The target was Psb28, a photosystem II reaction center protein from Prochlorococcus marinus. The site faced by the binder, an antibody Fv, spanned strands bearing several charged side chains, along with neighboring helical and loop surfaces.

Target sequence: MTANKTAKIQFYEGTDEPVVPEIRLTRSKDGTSGQALFQFEKPQALSSITDGEITGMRMIDAEGEILTREVKVKFVDGEPIFLEAVYIWKSTSDFDRFMRFANSYAKSNGLGYSEKK

Starting Fv: VH: QVQLVQSGAEVKKPGASVKVSCKGSGYSLYIRSIHWVRQAPGQRLEWIGEINPFLDTEYYNQKFKGRVTLTVDISASTAYMELSSLRSEDTAVYYCAREQRLRFFFFAIAVWGQGTLVTVSS VL: DVVMTQSPLSLPVTPGEPASISCRSSQSLLGLNGYDALNWYLQKPGQSPQLLIYGGSNRASGVPDRFSGSGSGTDFTLKISRVEAEDVGVYYCMQSVQRPFTFGQGTKVEIK

Structure prediction before any mutation:
């Protein structure tokens, strides 16, 4: 019997974010640090923002959680449409840990996203 | 469907500037990189640069350094490429193109405009 | 800059027969994401380029399965198992591992 998703993202403790982000990876010049930039289009967390601010993003899997506080709402024509989060790794060990989360997250949510016609 | 529609052909004299527009339909230009690529007659495709307004990033091929400016008007869903100090060797078809996510971590240039012929002659 | 080298530059083929195009890069194209940042494009006569293969070996949506990509690192191959008349045009490999993105010279495939 398969448990629920083994990897998930939460903006509010205990509340899984169902919208799957686009994630872009970049590295520092020496390749030992870098960042993952998350782009959420109309995440469910934005529909709940009226009671408080989103102050972080939790990346949760079987190994525990990774937290980033680098989160901000992005507006298009005055409307809060996107949420940006940035996770920064400072070592190859942190990168490897992040990639284990990210691969598990991708698996749990089904990949194969393509731009619709 | 998702399309990129470019402005029409232009004829310019050496030393002038040209500004090519690229209007997206079917989705916002905000979140994905817009690339510019040109093809001179009988030549290979040549990457000019890219702009991503969400990431607040711009990258330019050094070959064009100082002569190319990329911009995006998000509310109009239109990207622009301006090339200044035109030379006869800038005669080419100029394409805008947009990234798509094809795998969770993999983006590729996949949606192309129809191309804009820019002819530079005296 | 990463130099991309295609061979052959001209490839006349008989319909129904296979075709093979080589692409080599001056450095590894393996990205952080574990994919080779190598894409193949077809430019049919009078048209914009269209994506055929991404990440070295993955067919883009709507691309027939007679097209396949293989290779890794610096050495890549595009194969057409049975060439059809609609496959004529110029094939380009392109690297996106680092800026500036660069294309191969192109391989013109035509029916003989």
């Amino acid at each position: 019997m398969t448990a629920n998703k083994t990897a998930k993202i939460q903006f509010y403790e205990g509340t899984d974010e169902p919208v799957v982000p686009e994630i872009r990876l970049t590295r520092s010049k020496d390749g030992t640090s870098g960042q993952a930039l998350f782009q959420f289009e109309k995440p469910q967390a934005l529909s709940s923002i009226t009671d408080g601010e989103i102050t972080g993003m939790r990346m949760i899997d079987a190994e525990g959680e990774i937290l980033t506080r680098e989160v901000k709402v992005k507006f298009v024509d005055g409307e809060p449409i996107f949420l940006e989060a940035v996770y920064i790794w400072k070592s190859t060990s942190d990168f490897d840990r992040f990639m284990r989360f990210a691969n598990s997250y991708a698996k749990s949510n089904g990949l194969g996203y393509s731009e619709k016609k | 469907q998702v399309q990129l529609v470019q402005s029409g052909a232009e004829v310019k004299k050496p030393g002038a500037s040209v500004k090519v527009s690229c209007k997206g339909s079917g989705y916002s230009l905000y979140i994905r990189s817009i690339h510019w690529v040109r093809q001179a007659p009988g030549q290979r495709l040549e990457w000019i640069g890219e702009i991503n307004p969400f990431l607040d990033t711009e990258y330019y091929n050094q070959k064009f350094k100082g002569r190319v400016t990329l911009t995006v008007d998000i509310s109009a869903s239109t990207a622009y490429m301006e090339l200044s100090s035109l030379r006869s060797e800038d005669t080419a078809v100029y394409y805008c193109a947009r990234e798509q996510r094809l795998r969770f971590f993999f983006f590729a240039i996949a949606v192309w405009g129809q191309g804009t012929l820019v002819t530079v002659s005296s | 800059d990463v130099v991309m080298t295609q061979s052959p530059l001209s490839l006349p083929v008989t319909p129904g027969e296979p075709a093979s195009i080589s692409c080599r890069s001056s450095q590894s194209l393996l990205g952080l994401n574990g994919y080779d940042a190598l894409n193949w494009y077809l430019q049919k006569p009078g048209q914009s380029p269209q994506l055929l293969i991404y990440g070295g070996s993955n067919r883009a949506s709507g691309v027939p399965d007679r097209f396949s990509g293989s290779g890794s690192g610096t050495d890549f191959t595009l194969k057409i198992s049975r060439v059809e008349a609609e496959d004529v045009g110029v094939y380009y490999c392109m690297q996106s591992v680092q800026r500036p993105f660069t294309f191969g010279q192109g391989t013109k495939v035509e029916i003989k």

All structures were modeled, and every outcome was a prediction drawn from them, not a measurement. Residues are numbered sequentially along each chain, not by an antibody scheme.

## Trial 1

Heavy-chain R32Y and F105D together scored below the starting design, which remained the working design. Originally, heavy-chain R32 formed a salt bridge with target E22, and heavy-chain F105 lay against target I23, L25, M99 and A102. The variant could not be placed reliably, but a charged aspartate would probably suit that nonpolar patch poorly.

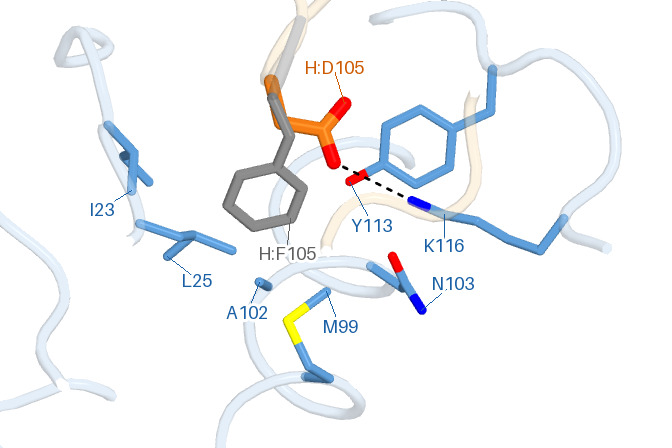
Heavy-chain F105D near target I23, L25, M99 and A102, with the old side chain gray, the new one orange and target residues blue. Here and below, any dashes link polar atoms that lie close in one sampled model; the text follows the consensus of the predictions, so the two can differ.

## Trial 2

Heavy-chain Q100W left predicted binding about the same and was not kept. This CDR-H3 glutamine had no consistent partner, whereas tryptophan lay along target E115, K116 and K117 and hydrogen-bonded to the E115 backbone. The added contacts brought no evident benefit.

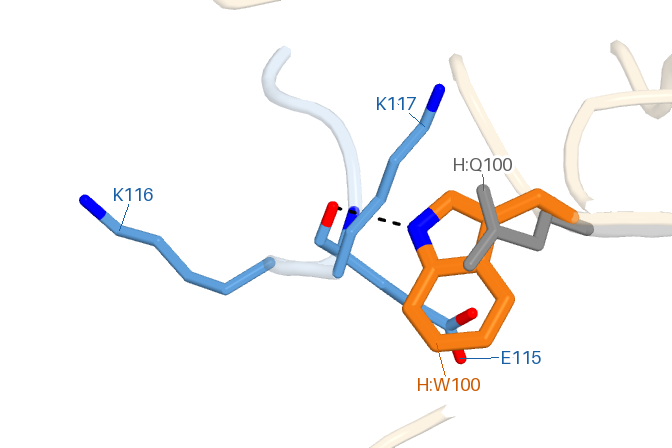
Heavy-chain Q100W beside target E115, K116 and K117.

## Trial 3

With heavy-chain L55I and F105D, predicted binding was far weaker, and both swaps were dropped. Heavy-chain L55 had touched target L37, and the variant gave no trustworthy structure. The aspartate was again a suspect, though the swaps' shares could not be separated.

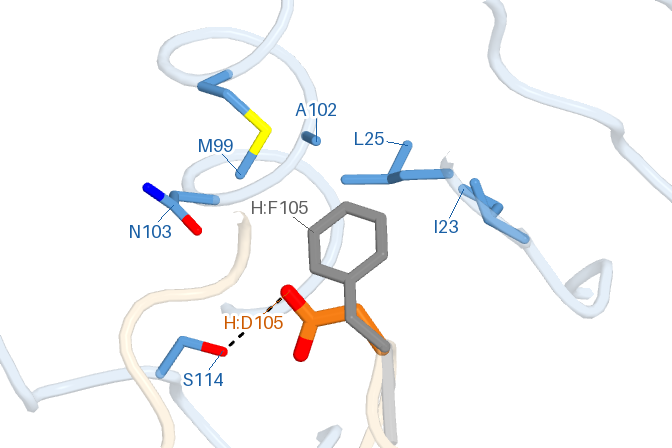
Heavy-chain F105D among target I23, L25, M99 and A102.

## Trial 4

Heavy-chain R32H scored about level with the working design and was set aside. Histidine replaced the CDR-H1 salt bridge to target E22 with a hydrogen bond. Heavy-chain R101 took up a salt bridge to that glutamate, perhaps compensating.

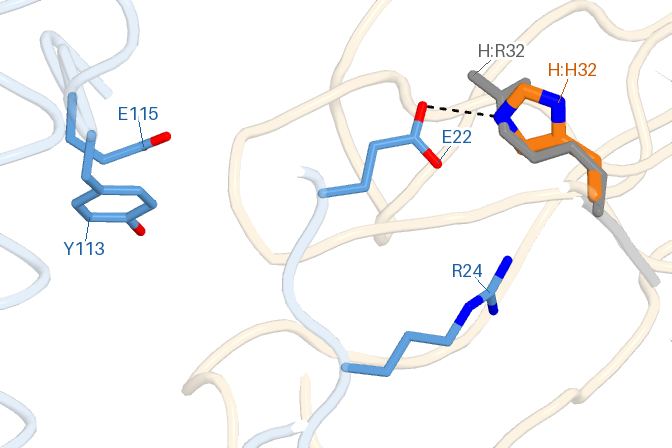
Heavy-chain R32H near target E22 and R24.

## Trial 5

Heavy-chain R32Y alone was computed to be roughly neutral and was not kept. Tyrosine likewise hydrogen-bonded to target E22 while heavy-chain R101 supplied the salt bridge. This tolerance pointed to heavy-chain F105D as the damaging swap in trial 1.

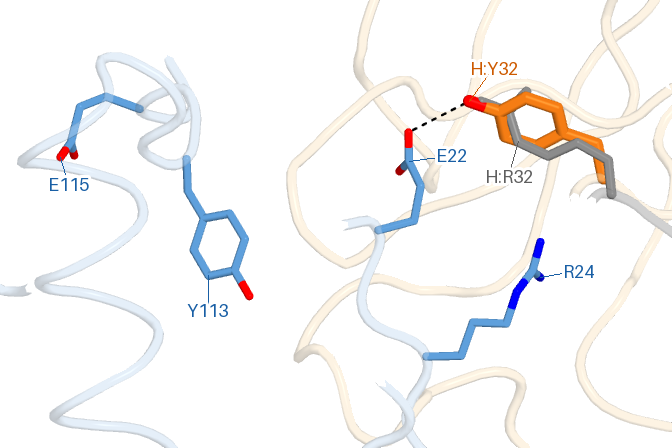
Heavy-chain R32Y near target E22 and R24.

## Trial 6

Pairing heavy-chain Y30R with light-chain L32I made little difference to predicted binding, and the working design stood. Arginine touched target V76 and F82 as tyrosine had. Isoleucine retained target L25, R27 and F95 and traded T26 for W89, preserving a largely nonpolar contact.

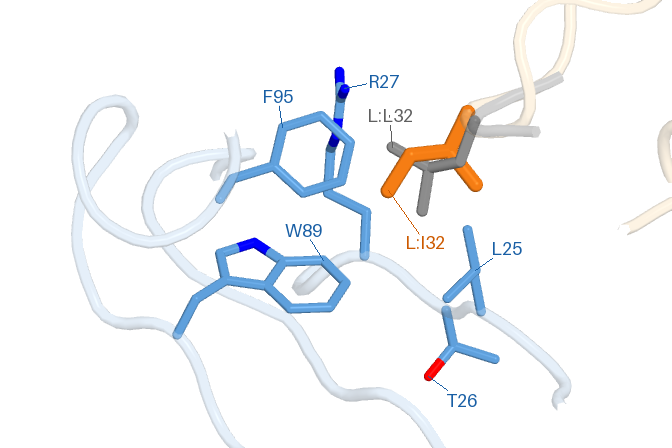
Light-chain L32I with target L25, T26, R27, W89 and F95.

## Trial 7

Heavy-chain F105L and F107Y made predicted binding stronger, and both CDR-H3 swaps entered the working design. Leucine kept target I23 and M99, giving up L25 and A102 while reaching Y113. Tyrosine still rested on target E22 and R24 but added hydrogen bonds to E22 and the I23 backbone. A hydroxyl on the ring plausibly suited this polar stretch of strand, although neither swap was tested alone.

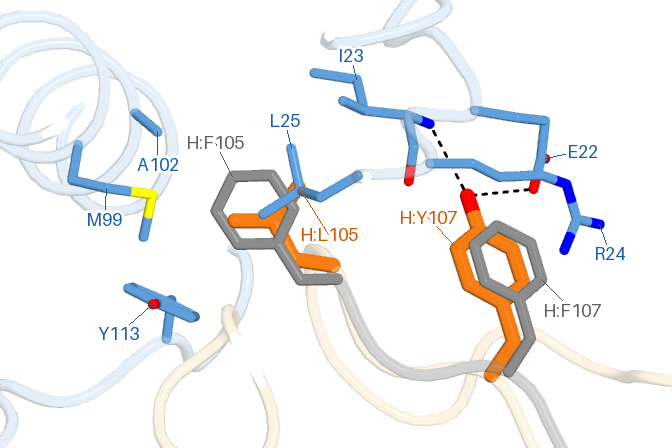
Heavy-chain F105L and F107Y with target E22, I23, R24, M99 and Y113.

## Trial 8

The combination of heavy-chain Y30W and Y107R was computed to be unfavorable and was discarded. Tryptophan met target V76 and D77 instead of F82. Arginine gained a salt bridge to target E22, but lost both of the tyrosine's hydrogen bonds and brought positive charge near target R24. Those costs may have outweighed the bridge, or the tryptophan may have contributed.

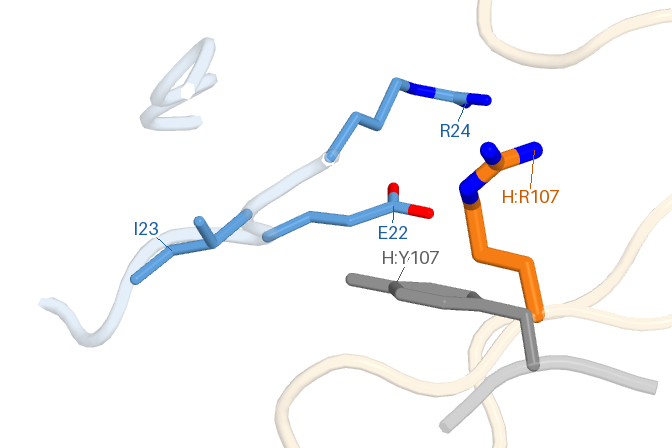
Heavy-chain Y107R beside target E22, I23 and R24.

## Trial 9

Heavy-chain F104L scored above the working design and was carried forward. Leucine kept target I23, A102, Y105, A106 and L111, lost Y113, and gained a backbone-to-backbone hydrogen bond with L111. Heavy-chain L105 also reached target L25, and heavy-chain R101 formed a salt bridge with target E22. The smaller side chain may have let CDR-H3 settle more snugly.

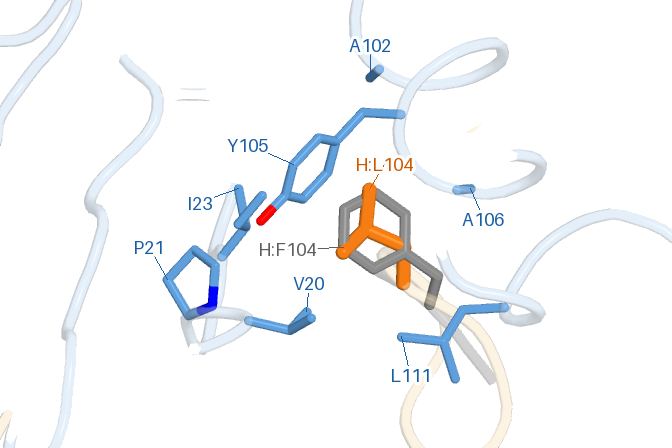
Heavy-chain F104L among target I23, A102, Y105, A106 and L111.

## Trial 10

Heavy-chain F54L and L55E were together computed to be favorable and joined the working design. In CDR-H2, phenylalanine had touched target L37, Q39 and E84; its replacement met Q39, K74 and F82, with a backbone hydrogen bond to K74. Glutamate preserved the old leucine's contact with target L37, adding a hydrogen bond to Q39 and a salt bridge with K74. These polar pairings may have outweighed repulsion from nearby target E84, but the credit belonged to the pair.

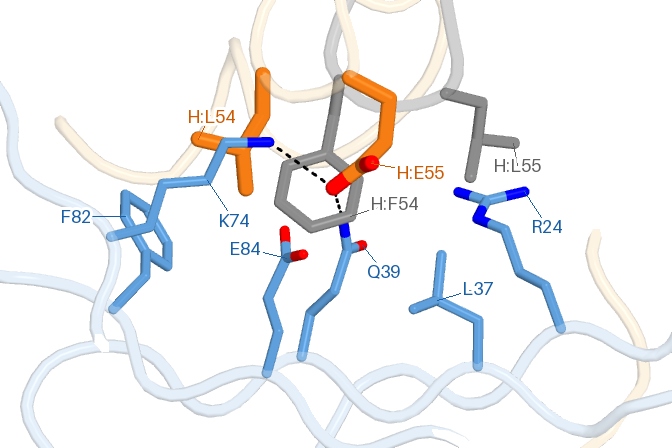
Heavy-chain F54L and L55E with target L37, Q39, K74, F82 and E84.

## Trial 11

Heavy-chain S28N with light-chain L32S weakened predicted binding, so neither was kept. Asparagine gave a previously unengaged position a hydrogen bond to target E41. However, the light-chain leucine had covered target L25, T26, R27, W89 and F95, and serine reached only R27 and F95. Heavy-chain E99 also lost its salt bridge to target R24. The losses probably exceeded the gains.

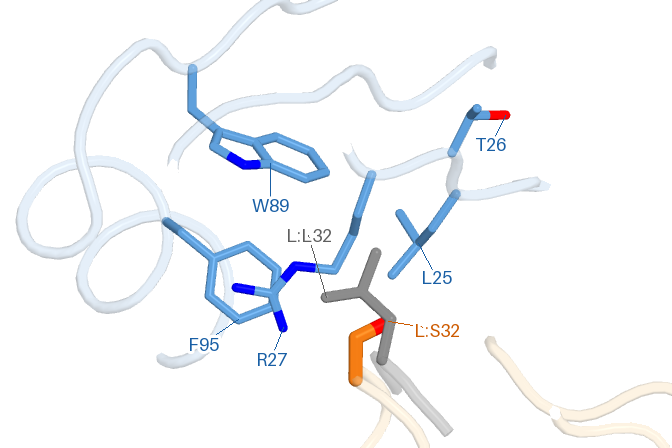
Light-chain L32S with target L25, T26, R27, W89 and F95.

## Trial 12

Heavy-chain R101K scored below the working design and was dropped. Lysine kept the hydrogen bond to the backbone of target P21 but not the salt bridge to E22. Charge alone seemed insufficient: arginine's longer, forked side chain may serve both partners more easily.

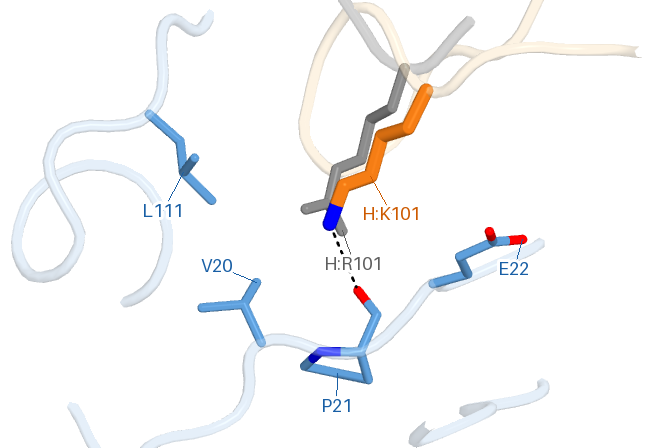
Heavy-chain R101K near target P21 and E22.

## Trial 13

After heavy-chain L54H and L104M, predicted binding was weaker, and both leucines stayed. Histidine retained the same neighbors and hydrogen-bonded to target Q39, but lost the backbone bond to K74. Methionine traded target A102 for V20 and lost the backbone bond with L111. Either missing bond could have mattered.

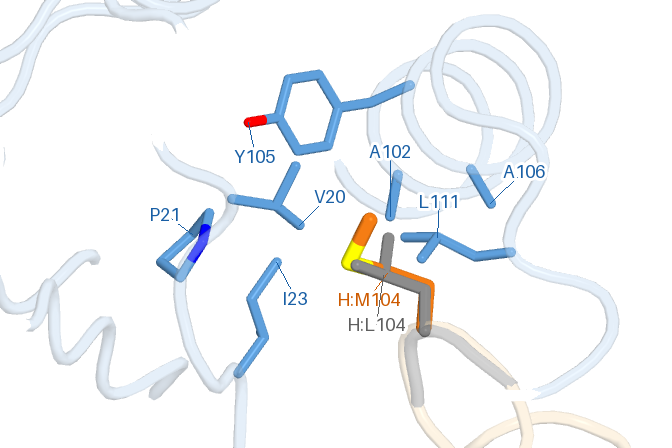
Heavy-chain L104M among target V20, I23, A102, Y105 and L111.

## Trial 14

Light-chain L32M scored about even with the working design and was not adopted. Methionine covered the leucine's patch except for target T26, suggesting that this CDR-L1 position accepted several sizeable nonpolar shapes.

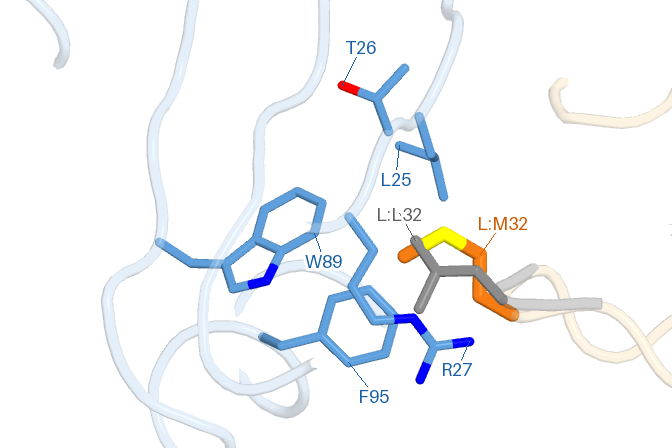
Light-chain L32M with target L25, T26, R27, W89 and F95.

## Trial 15

With light-chain G55M, predicted binding was essentially unchanged, so glycine stayed. Methionine reached target Y113 from a CDR-L2 position that had lacked a stable contact. Elsewhere, heavy-chain E55 gained a salt bridge to target R24 and lost its hydrogen bond to target Q39, so gains and losses may have canceled.

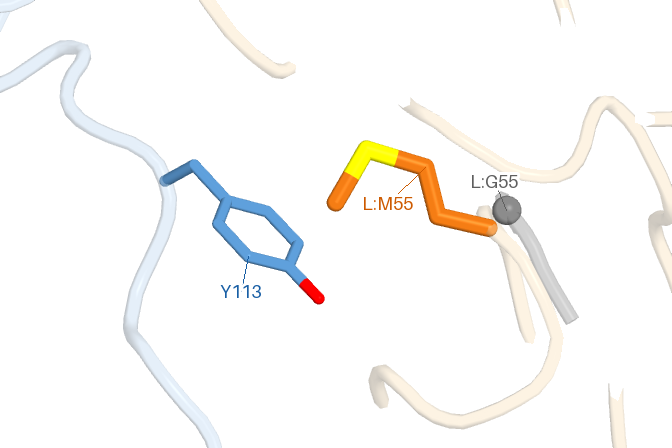
Light-chain G55M beside target Y113.

## Trial 16

Heavy-chain Y107F and light-chain L32S were computed to be unfavorable together and were not kept. Phenylalanine stayed against the strand without the hydrogen bonds to target E22 and I23, while serine retained only target R27. Both losses plausibly counted, though this trial could not separate them.

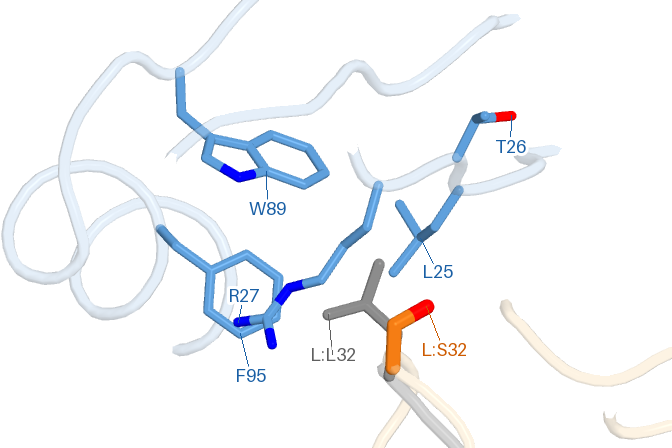
Light-chain L32S near target L25, R27, W89 and F95.

## What the predictions favored

The best design came from trial 10 and carried heavy-chain F54L, L55E, F104L, F105L and F107Y. Its predicted binding was far stronger than that of the start, and its interface was modeled with confidence.

Final Fv: VH: QVQLVQSGAEVKKPGASVKVSCKGSGYSLYIRSIHWVRQAPGQRLEWIGEINPLEDTEYYNQKFKGRVTLTVDISASTAYMELSSLRSEDTAVYYCAREQRLRLLFYAIAVWGQGTLVTVSS VL: DVVMTQSPLSLPVTPGEPASISCRSSQSLLGLNGYDALNWYLQKPGQSPQLLIYGGSNRASGVPDRFSGSGSGTDFTLKISRVEAEDVGVYYCMQSVQRPFTFGQGTKVEIK

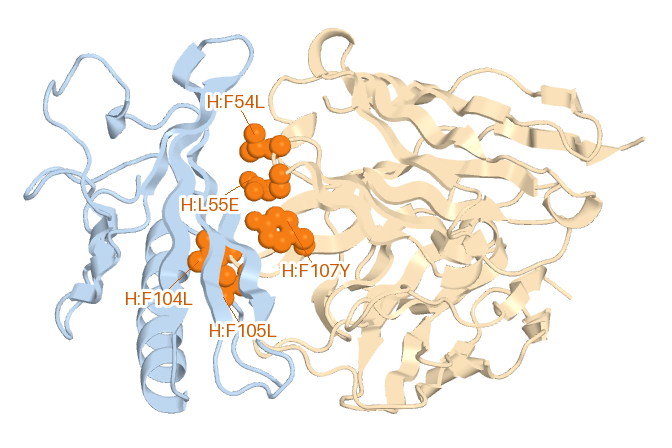
The final complex, with the target pale blue, the binder pale orange and side chains differing from the start as orange spheres.

The predictions favored leucines at heavy-chain 104 and 105, against target I23 and the helical surface, and a sizeable nonpolar side chain at light-chain 32, against target L25, W89 and F95. Around target E22 and R24, they favored tyrosine at heavy-chain 107 and arginine at heavy-chain 101, alongside the salt bridge from heavy-chain E99. Heavy-chain 32 tolerated arginine, histidine or tyrosine. Near target Q39 and K74, the preferred pair was leucine and glutamate at heavy-chain 54 and 55.

The predictions argued against lysine at heavy-chain 101 and, from paired swaps only, against aspartate at heavy-chain 105, arginine or phenylalanine at heavy-chain 107, serine at light-chain 32, and histidine with methionine at heavy-chain 54 and 104. Extra bulk at heavy-chain 100 or light-chain 55 added contacts without a predicted gain.